# Exploring an antibody interface with a Treponema phagedenis cupin domain protein

Target, the cupin domain protein: MVITKSEMTTRVQNELKGGKGEVRIIDYFKNDLVPNCKLFSEMTIPAGGSIGEHTHLNETEVYVIRSGSAIVTDSGKDLPAAAGDIVVTGHNQSHSIRNAGDTPLIITAVIVTE

Starting antibody Fv, with heavy (HC) and light (LC) chains each numbered sequentially: VH: QVQLQESGAEVMKPGASVKISCKATGYDFTNYDMEWMKQRPGGGLEYIGEIDVGTGRTYYNEKFKGKATFTADTSSNTAYMQLSSLTSEDSAVYYCARDDYFDFYWGQGTTLTVSS VL: DIELTQSPATLSVTPGDSVSLSCRASQSVKKNLHWYQQKSHEPPRLLIKYATQLESGIPSRFSGSGSGTDFTLSINSVETEDFGMYFCGQDFGGLRTFGGGTKLEIK

Folding the sequences together gives this model.
């Protein structure tokens, strides 16, 4: 199966998870297409923007940094991440991500349940 | 428009079981988890647990293990919560709710009265 | 579990008064604190998400402040439609939990 770009849902979230700025989201497919996958989306975080700190219960979230540079807060520690890096946050842990640069930070976000 | 329609009020005797339904419209039912909450008269809300309606996986607040059982019927877009061995402490309004990464939606509530 | 303590339990006011409702968490929930309004025989209605973000369609007389453990919902110039119950809820740590509520009633 091929899912075309025109079939994908786009949306915008202001201050996503209590963060800053306007995050643009492209949902690659509806949740139930892939078993145990609750989210599979591209997110564009503007300069000065962020996704606020939030917790994952009984699931793992993965960010793939597609372009730009980020600072990730992972369980209270700030870590840099660049294009090509991945960020993994597991059970009952919190994370946030902010754009550390002047260009859009583009990530792919995936949530897998157990 | 996302809507969660719960079944009507129930009056039950102690020791019985009851099954509360929550019919979803306005979205793809299997794409989101369904949560359940309890609100006692004059009291606050308690999280009972949730079901991943696409996989059937459930998670229960320890306080409600053995009391509540979640199921879902994807052919009718309906989630269910069964409450067993009813006591007067189970008298409450029960809500279903849809949670996703972005938004949270409530059903209208089902009033359960357990009296002898 | 993270306990949320709301105060006062009841607040009696006249339309036009400005009020503040308090919610205190037993440990930090960062900004993951949400405010709900509930009228008789209705489900909770989201007013403020993430401590300060006004939900779409909610009048601007509602505002939220705070982070960590101490949070405030403010209503500037209460209107007759605002009477009812107000709850805080958190989804930051552990199980989702809620406060006991504040009843806003006409004096």
């Amino acid at each position: 199966m091929v899912i075309t770009k025109s079939e994908m849902t786009t949306r915008v979230q202001n201050e996503l998870k209590g963060g800053k700025g306007e995050v643009r989201i492209i949902d690659y497919f509806k949740n139930d297409l892939v078993p145990n996958c609750k989210l599979f989306s591209e997110m564009t975080i503007p300069a000065g923007g962020s996704i606020g700190e939030h917790t994952h219960l009984n699931e793992t979230e993965v960010y793939v940094i597609r372009s730009g540079s980020a600072i990730v807060t992972d369980s209270g520690k700030d870590l840099p991440a660049a294009a090509g890096d991945i960020v993994v946050t597991g059970h009952n842990q919190s994370h946030s991500i902010r754009n550390a640069g002047d260009t859009p930070l583009i990530i792919t976000a995936v949530i897998v349940t157990e | 428009q996302v809507q969660l329609q719960e079944s009507g009020a129930e009056v039950m005797k102690p020791g019985a079981s009851v099954k509360i339904s929550c019919k979803a419209t306005g979205y793809d039912f299997t794409n989101y988890d369904m949560e359940w909450m309890k609100q006692r008269p004059g009291g606050g809300l308690e999280y009972i647990g949730e079901i991943d309606v696409g996989t059937g996986r459930t998670y229960y607040n320890e306080k409600f293990k053995g009391k509540a059982t979640f199921t879902a019927d994807t052919s009718s877009n309906t989630a269910y919560m069964q409450l067993s061995s009813l006591t007067s402490e189970d008298s409450a309004v029960y809500y279903c709710a849809r949670d996703d990464y972005f938004d949270f939606y409530w059903g209208q509530g089902t009033t359960l009265t357990v009296s002898s | 579990d993270i306990e949320l303590t709301q105060s006062p339990a009841t607040l009696s006011v006249t339309p036009g008064d400005s009020v503040s409702l308090s919610c205190r968490a037993s440990q930090s929930v960062k900004k993951n604190l949400h405010w709900y309004q509930q009228k008789s025989h209705e489900p909770p209605r989201l007013l403020i998400k993430y401590a300060t973000q006004l939900e779409s369609g909610i009048p601007s007389r509602f505002s939220g402040s705070g982070s960590g453990t101490d949070f405030t919902l403010s209503i500037n110039s209460v209107e007759t439609e605002d009477f009812g119950m107000y709850f805080c809820g958190q989804d930051f740590g552990g199980l989702r939990t809620f406060g006991g509520g504040t009843k806003l009633e006409i004096k």

All structures here are predicted, and each change in binding reflects a model's assessment of the interface rather than a measurement.

## 1. What do HC N31R and LC K30H do to the starting template?

Result: The calculation strongly disfavors the pair. In the template, HC N31 hydrogen-bonds to target N31, and LC K30 rests against target E53. The mutant has no reliable predicted placement, so neither the longer arginine nor the mostly neutral histidine can be singled out.

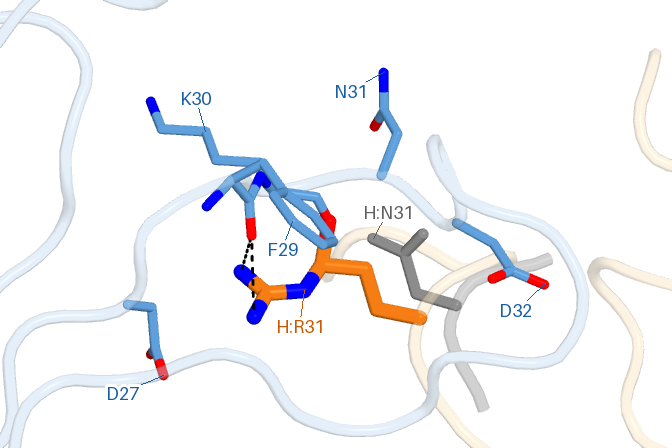
HC N31R near target F29, K30, N31 and D32, with the old side chain gray, the new one orange and target residues blue. Throughout, dashed lines are the polar contacts of just the one model drawn; the description keeps to bonds found in a majority of the models.

## 2. How do HC T55S and LC Y50L fare?

Result: They are heavily disfavored. HC T55 only grazes target N36, while the LC Y50 ring lies against target K17 and G18. Leucine may replace that flat surface poorly, but the mutant complex is too uncertain to show it.

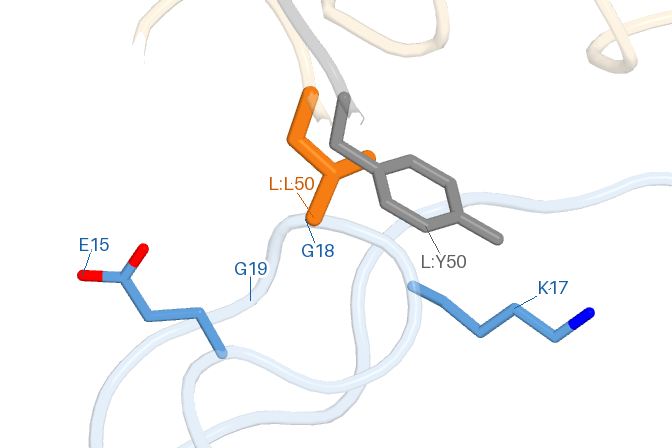
LC Y50L, overlaid on the template's pose, near target E15, K17 and G18.

## 3. What happens with HC T30H and HC Y101L?

Result: This mutant is strongly disfavored too, and the model cannot place it with confidence. In the template, HC T30 hydrogen-bonds to target D32. HC Y101, in CDR-H3, contacts target K17, E61 and the hydrophobic L16, L39, M43 and I111, a surface that leucine may be too small to span.

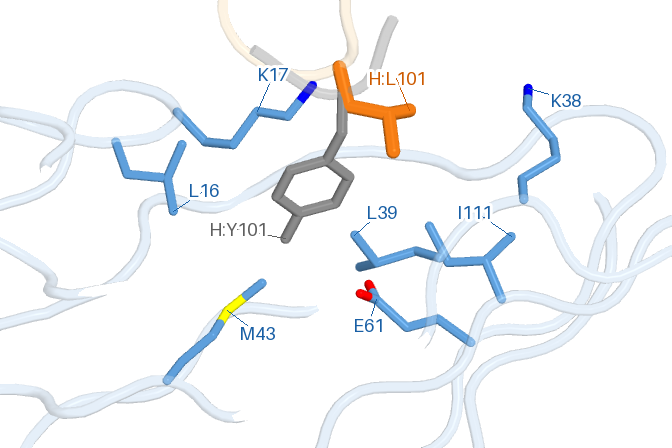
HC Y101L among target L16, K17, L39, M43 and I111.

## 4. What about HC F102K, LC Y50Q and LC F92Y?

Result: The calculation disfavors them by a wide margin and yields no dependable complex. HC F102 normally sits against target R11, Q13, L16, I25 and L39, where lysine would bring a positive charge to greasy side chains and an arginine. That is a plausible cost, though LC Y50 also loses its ring and LC F92 gains a hydroxyl near target S94.

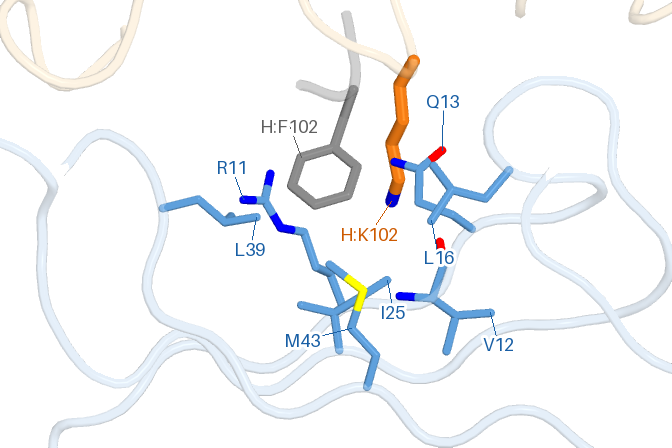
HC F102K, overlaid on the template's pose, with target R11, Q13, L16, I25 and L39.

## 5. What follows from HC D28G, HC N31R and HC D52T?

Result: The combination is strongly favored by the calculation and becomes the template. HC G28 gives up a salt bridge to target K30. HC R31 trades the asparagine's contacts with target K30 and N31 for packing against target F29 and K38 and hydrogen bonds to their backbones. The backbones of HC T30 and R31 bond to target D32, and HC T52 settles against target T113, which aspartate hardly reached.

Arginine's reach and several hydrogen-bond donors suit exposed backbone carbonyls. Yet mutant 1 also carries it, so any benefit seems to depend on the accompanying replacements.

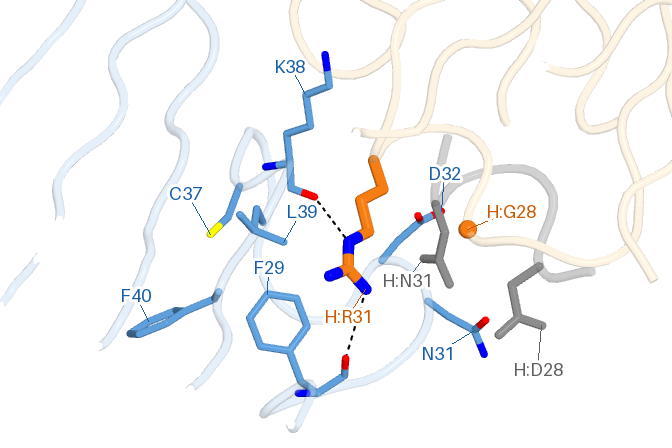
HC N31R and HC D28G with target F29, N31, D32, C37 and K38.

## 6. How does the template respond to HC R57T, HC Y101L and LC Y50V?

Result: The mutant is sharply disfavored. It removes the charge that pairs HC R57 with target E114, along with both tyrosine rings flanking target K17. Any of these losses could matter, and no trustworthy structure emerges to separate them.

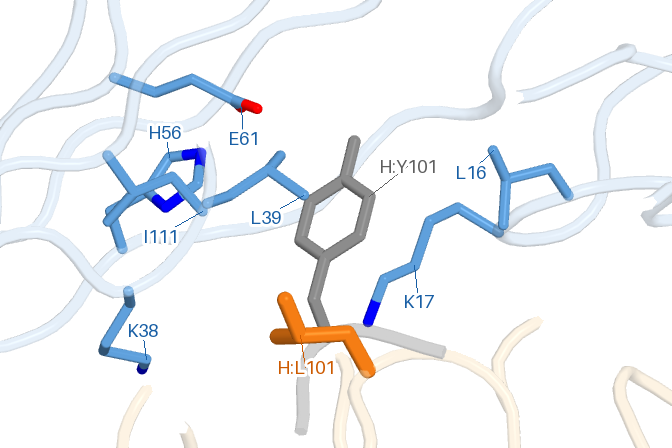
HC Y101L beside target L16, K17, L39, E61 and I111.

## 7. What do HC G28D, HC T55L and HC F102Y change?

Result: The calculation strongly disfavors them, leaving the antibody's placement unresolved. HC 28 regains an acid near target D32, and HC 55 loses the threonine that bonds to the target E114 backbone. Tyrosine adds a hydroxyl to the largely nonpolar site of HC F102, where it may lack room or a partner.

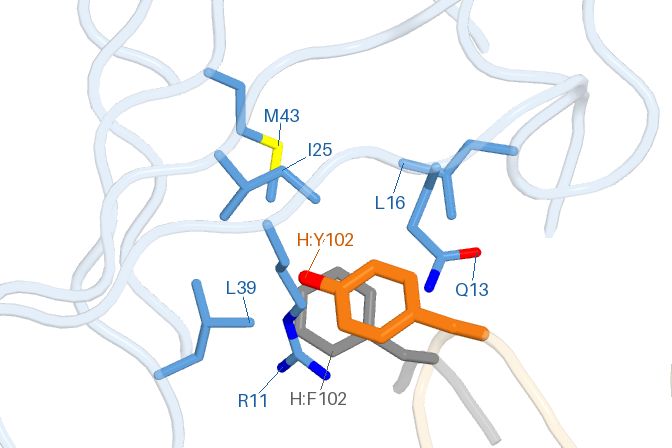
HC F102Y with target R11, Q13, L16, I25 and L39.

## 8. What comes of HC G54L and LC N32G?

Result: This pair is heavily disfavored. HC L54 reaches target P35, where glycine only brushed target N36, but HC T52 loses its packing on target T113 and HC R57 its salt bridge to target E114. The added bulk may displace CDR-H2. Meanwhile, LC G32 forfeits the asparagine's hydrogen bond to the target E53 backbone.

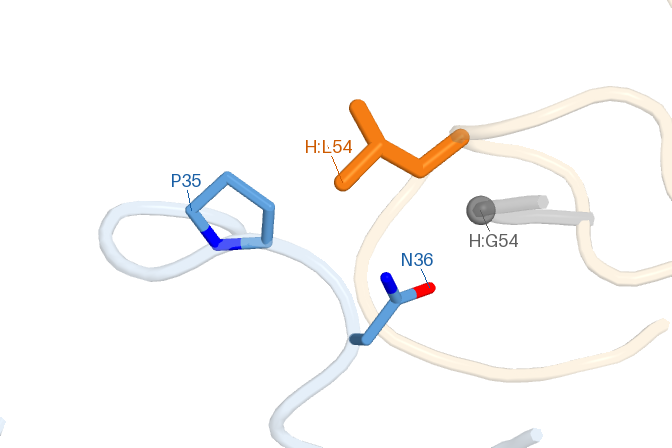
HC G54L beside target P35 and N36.

## 9. How do HC T55N and LC F92L fare?

Result: The calculation favors them, and both join the template. HC N55 gives up the bond to the target E114 backbone. LC L92 no longer packs against target S94, but keeps its contact with target E53 and its backbone bond to target T55.

Elsewhere, hydrogen bonds form from HC R31 to the target N31 backbone, HC E50 to target N58, and LC K31 to the target G18 backbone, although the HC R57 salt bridge goes. The gain may come from this wider adjustment, since the local contacts do not explain it.

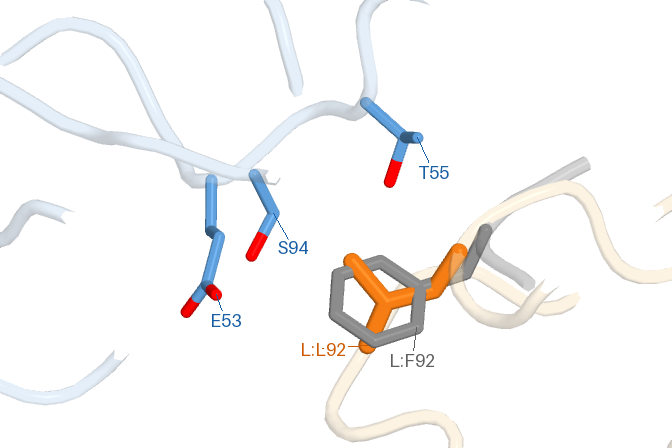
LC F92L with target E53, T55 and S94.

## 10. What happens with HC G54L and LC Q53M?

Result: They are strongly disfavored. HC L54 now lies against target D32, N36 and C37, while the backbones of HC F29 and T30 lose their bonds to target D32. LC M53 still touches target E15 but loses glutamine's bond to its backbone. Both mutants with HC L54 shed contacts elsewhere, suggesting that this position suits glycine.

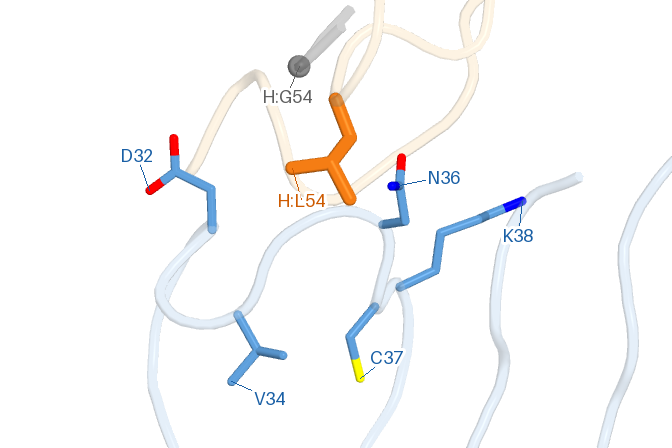
HC G54L near target D32, N36 and C37, with the template overlaid on the new pose.

## 11. What about HC N55H and HC Y101G?

Result: By a large margin, the calculation disfavors this mutant. HC H55 gains packing against target N36 and a hydrogen bond to target T113. HC G101, however, only skims target L16 and K17, and the antibody shifts. Losing the ring's broad hydrophobic contact probably outweighs the gains.

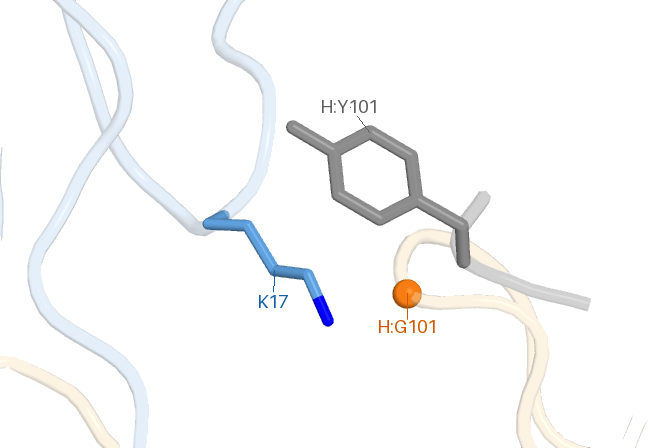
HC Y101G beside target K17, with the template overlaid on the new pose.

## 12. What follows from HC G28S, LC K30F and LC L92F?

Result: The set is disfavored. LC F92 adds packing against target H54, T55 and S94, but LC F30 touches target E53 without lysine's salt bridge. HC S28 makes only glancing contacts, and its neighbors lose their backbone bonds to target D32. The extra packing apparently fails to repay these polar losses.

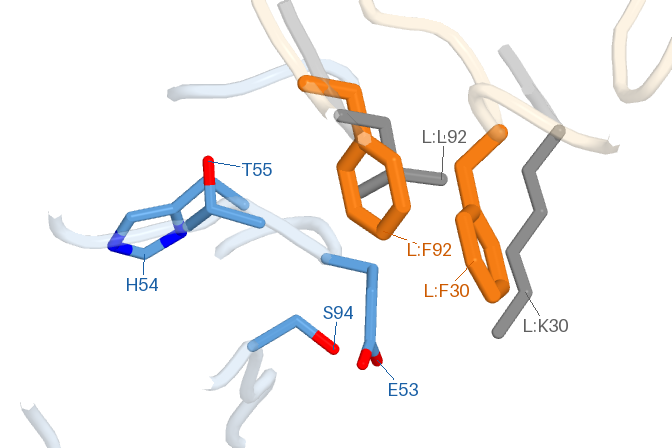
LC L92F and LC K30F with target E53, H54, T55 and S94.

## 13. What do HC R31Q, HC F102E and LC D91N change?

Result: The calculation strongly disfavors the trio. HC Q31 keeps a bond to the target N31 backbone but loses arginine's bonds to target F29, C37 and K38. HC E102 packs only against target Q13, as might be expected of a charge avoiding a hydrophobic patch. LC 91 stays in faint contact with target T55.

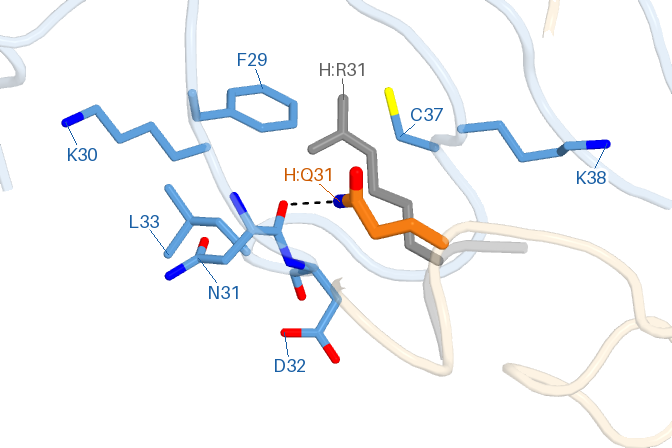
HC R31Q with target F29, N31, D32, C37 and K38.

## 14. How does the template respond to HC G28S, HC T30S and HC F102L?

Result: This mutant is sharply disfavored. HC S28 hardly meets the target, and HC S30 loses threonine's hold on target D32. HC L102 retains target Q13 but not R11, L16, I25 or L39, suggesting that hydrophobicity without the ring's size and shape is insufficient.

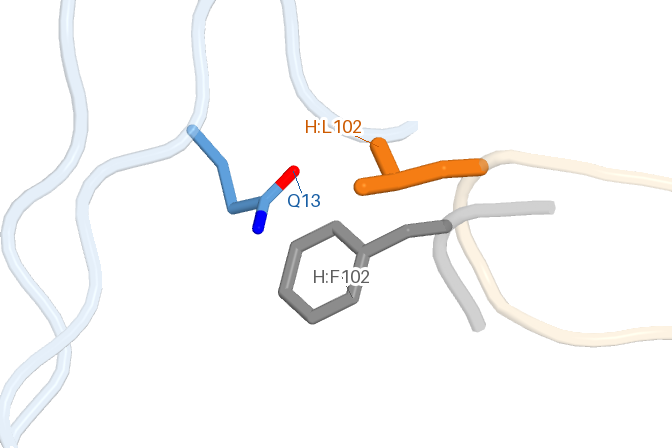
HC F102L beside target Q13, with the template overlaid on the new pose.

## 15. What comes of HC Y59V, HC D100S and HC F102M?

Result: Together they are heavily disfavored. HC V59 preserves the contact with target N58, and HC 100 is peripheral before and after. HC M102, like leucine, keeps only target Q13, making the missing phenyl ring the likeliest cause.

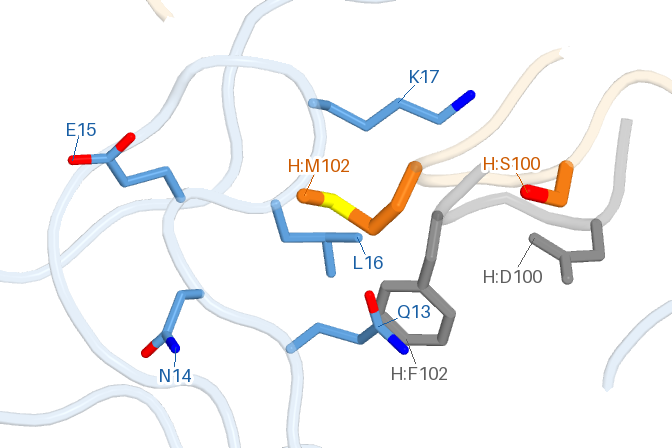
HC F102M and HC D100S near target Q13, L16 and K17, with the template overlaid on the new pose.

## 16. What happens with HC G28S, LC N32D and LC L92F?

Result: The calculation disfavors them strongly. HC S28 gains a hydrogen bond to target D32, but the neighboring backbone bonds to that residue disappear. LC F92 regains target S94. LC D32 loses the bond to the target E53 backbone, plausibly because aspartate lacks asparagine's donor and faces another acid.

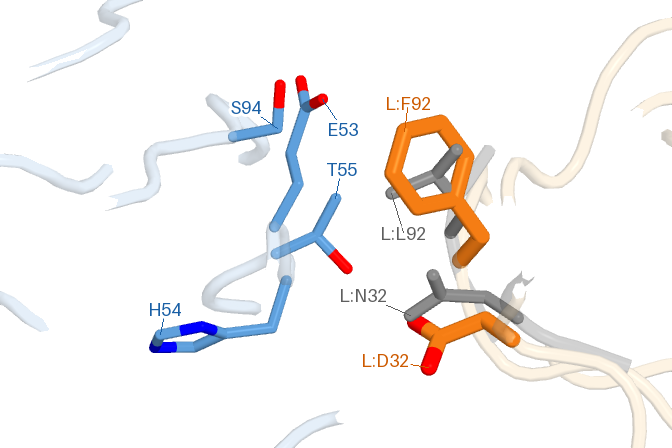
LC L92F and LC N32D with target E53, H54, T55 and S94.

## 17. How do HC F29W and HC E50R fare?

Result: The pair is disfavored. HC W29 lies against target D27 and K30, but both it and HC T30 lose backbone bonds to target D32. HC R50 exchanges glutamate's bond to target N58 for one to the target L57 backbone. The larger side chains seem to disturb more than they add.

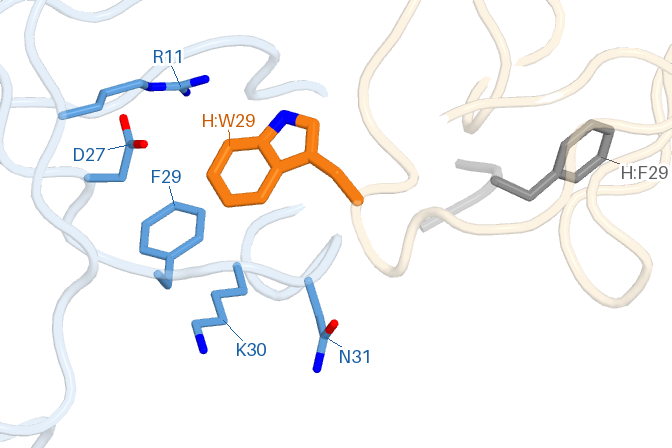
HC F29W near target D27, F29 and K30, with the template overlaid on the new pose.

## 18. What about HC G28T, HC R31N and LC L92F?

Result: They are strongly disfavored by the calculation. HC T28 bonds to target N31 and LC F92 recovers target S94, but HC N31 merely brushes target D32 and K38. Arginine's hydrogen bonds vanish, as do those from HC F29 and T30 to target D32, which likely accounts for the decline.

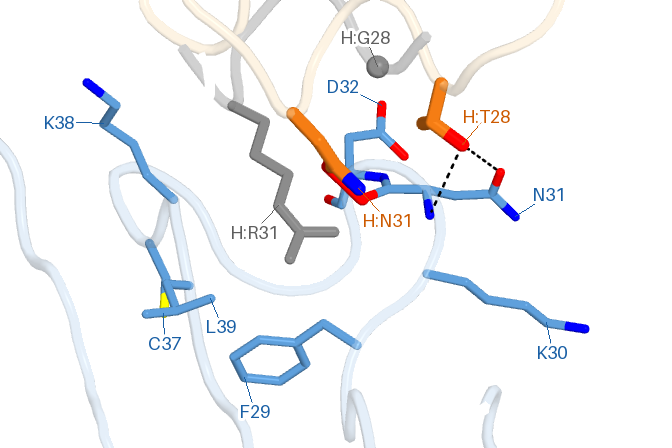
HC R31N and HC G28T with target F29, N31, D32, C37 and K38.

## Which design comes out best?

Mutant 9 does, carrying HC D28G, N31R, D52T and T55N with LC F92L. The calculation strongly favors it over the starting antibody, and its interface is predicted with moderate confidence.

Its sequence: VH: QVQLQESGAEVMKPGASVKISCKATGYGFTRYDMEWMKQRPGGGLEYIGEITVGNGRTYYNEKFKGKATFTADTSSNTAYMQLSSLTSEDSAVYYCARDDYFDFYWGQGTTLTVSS VL: DIELTQSPATLSVTPGDSVSLSCRASQSVKKNLHWYQQKSHEPPRLLIKYATQLESGIPSRFSGSGSGTDFTLSINSVETEDFGMYFCGQDLGGLRTFGGGTKLEIK

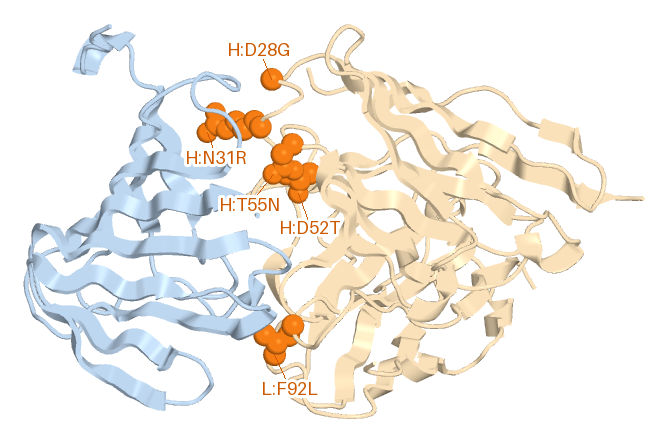
The final complex, with the target pale blue, the antibody pale orange and side chains that differ from the start as orange spheres.

## What does this target want from a binder?

Every mutant combines replacements, so preferences at single positions are inferences. The predictions favor aromatic HC Y101 and F102 over the hydrophobic surface of target L16, I25, L39, M43 and I111. They also favor a long hydrogen-bond donor, HC R31, reaching the target backbone at F29, N31, C37 and K38, together with HC G28 and a loop that lets HC F29 and T30 bond to target D32.

Around that core, the favored arrangement has positive LC K30 and the LC N32 amide at target E53, the LC Y50 ring at target K17 and G18, and the LC Q53 amide at target E15. It includes neutral, polar HC T52 and N55, and leucine suffices at LC 92.

The predictions argue against shrinking either CDR-H3 aromatic, adding charge or polarity at HC 102, placing bulk at HC 54, and removing the donor at LC 32. New contacts generally fail to compensate when the CDR-H1 backbone bonds or the CDR-H3 packing are lost.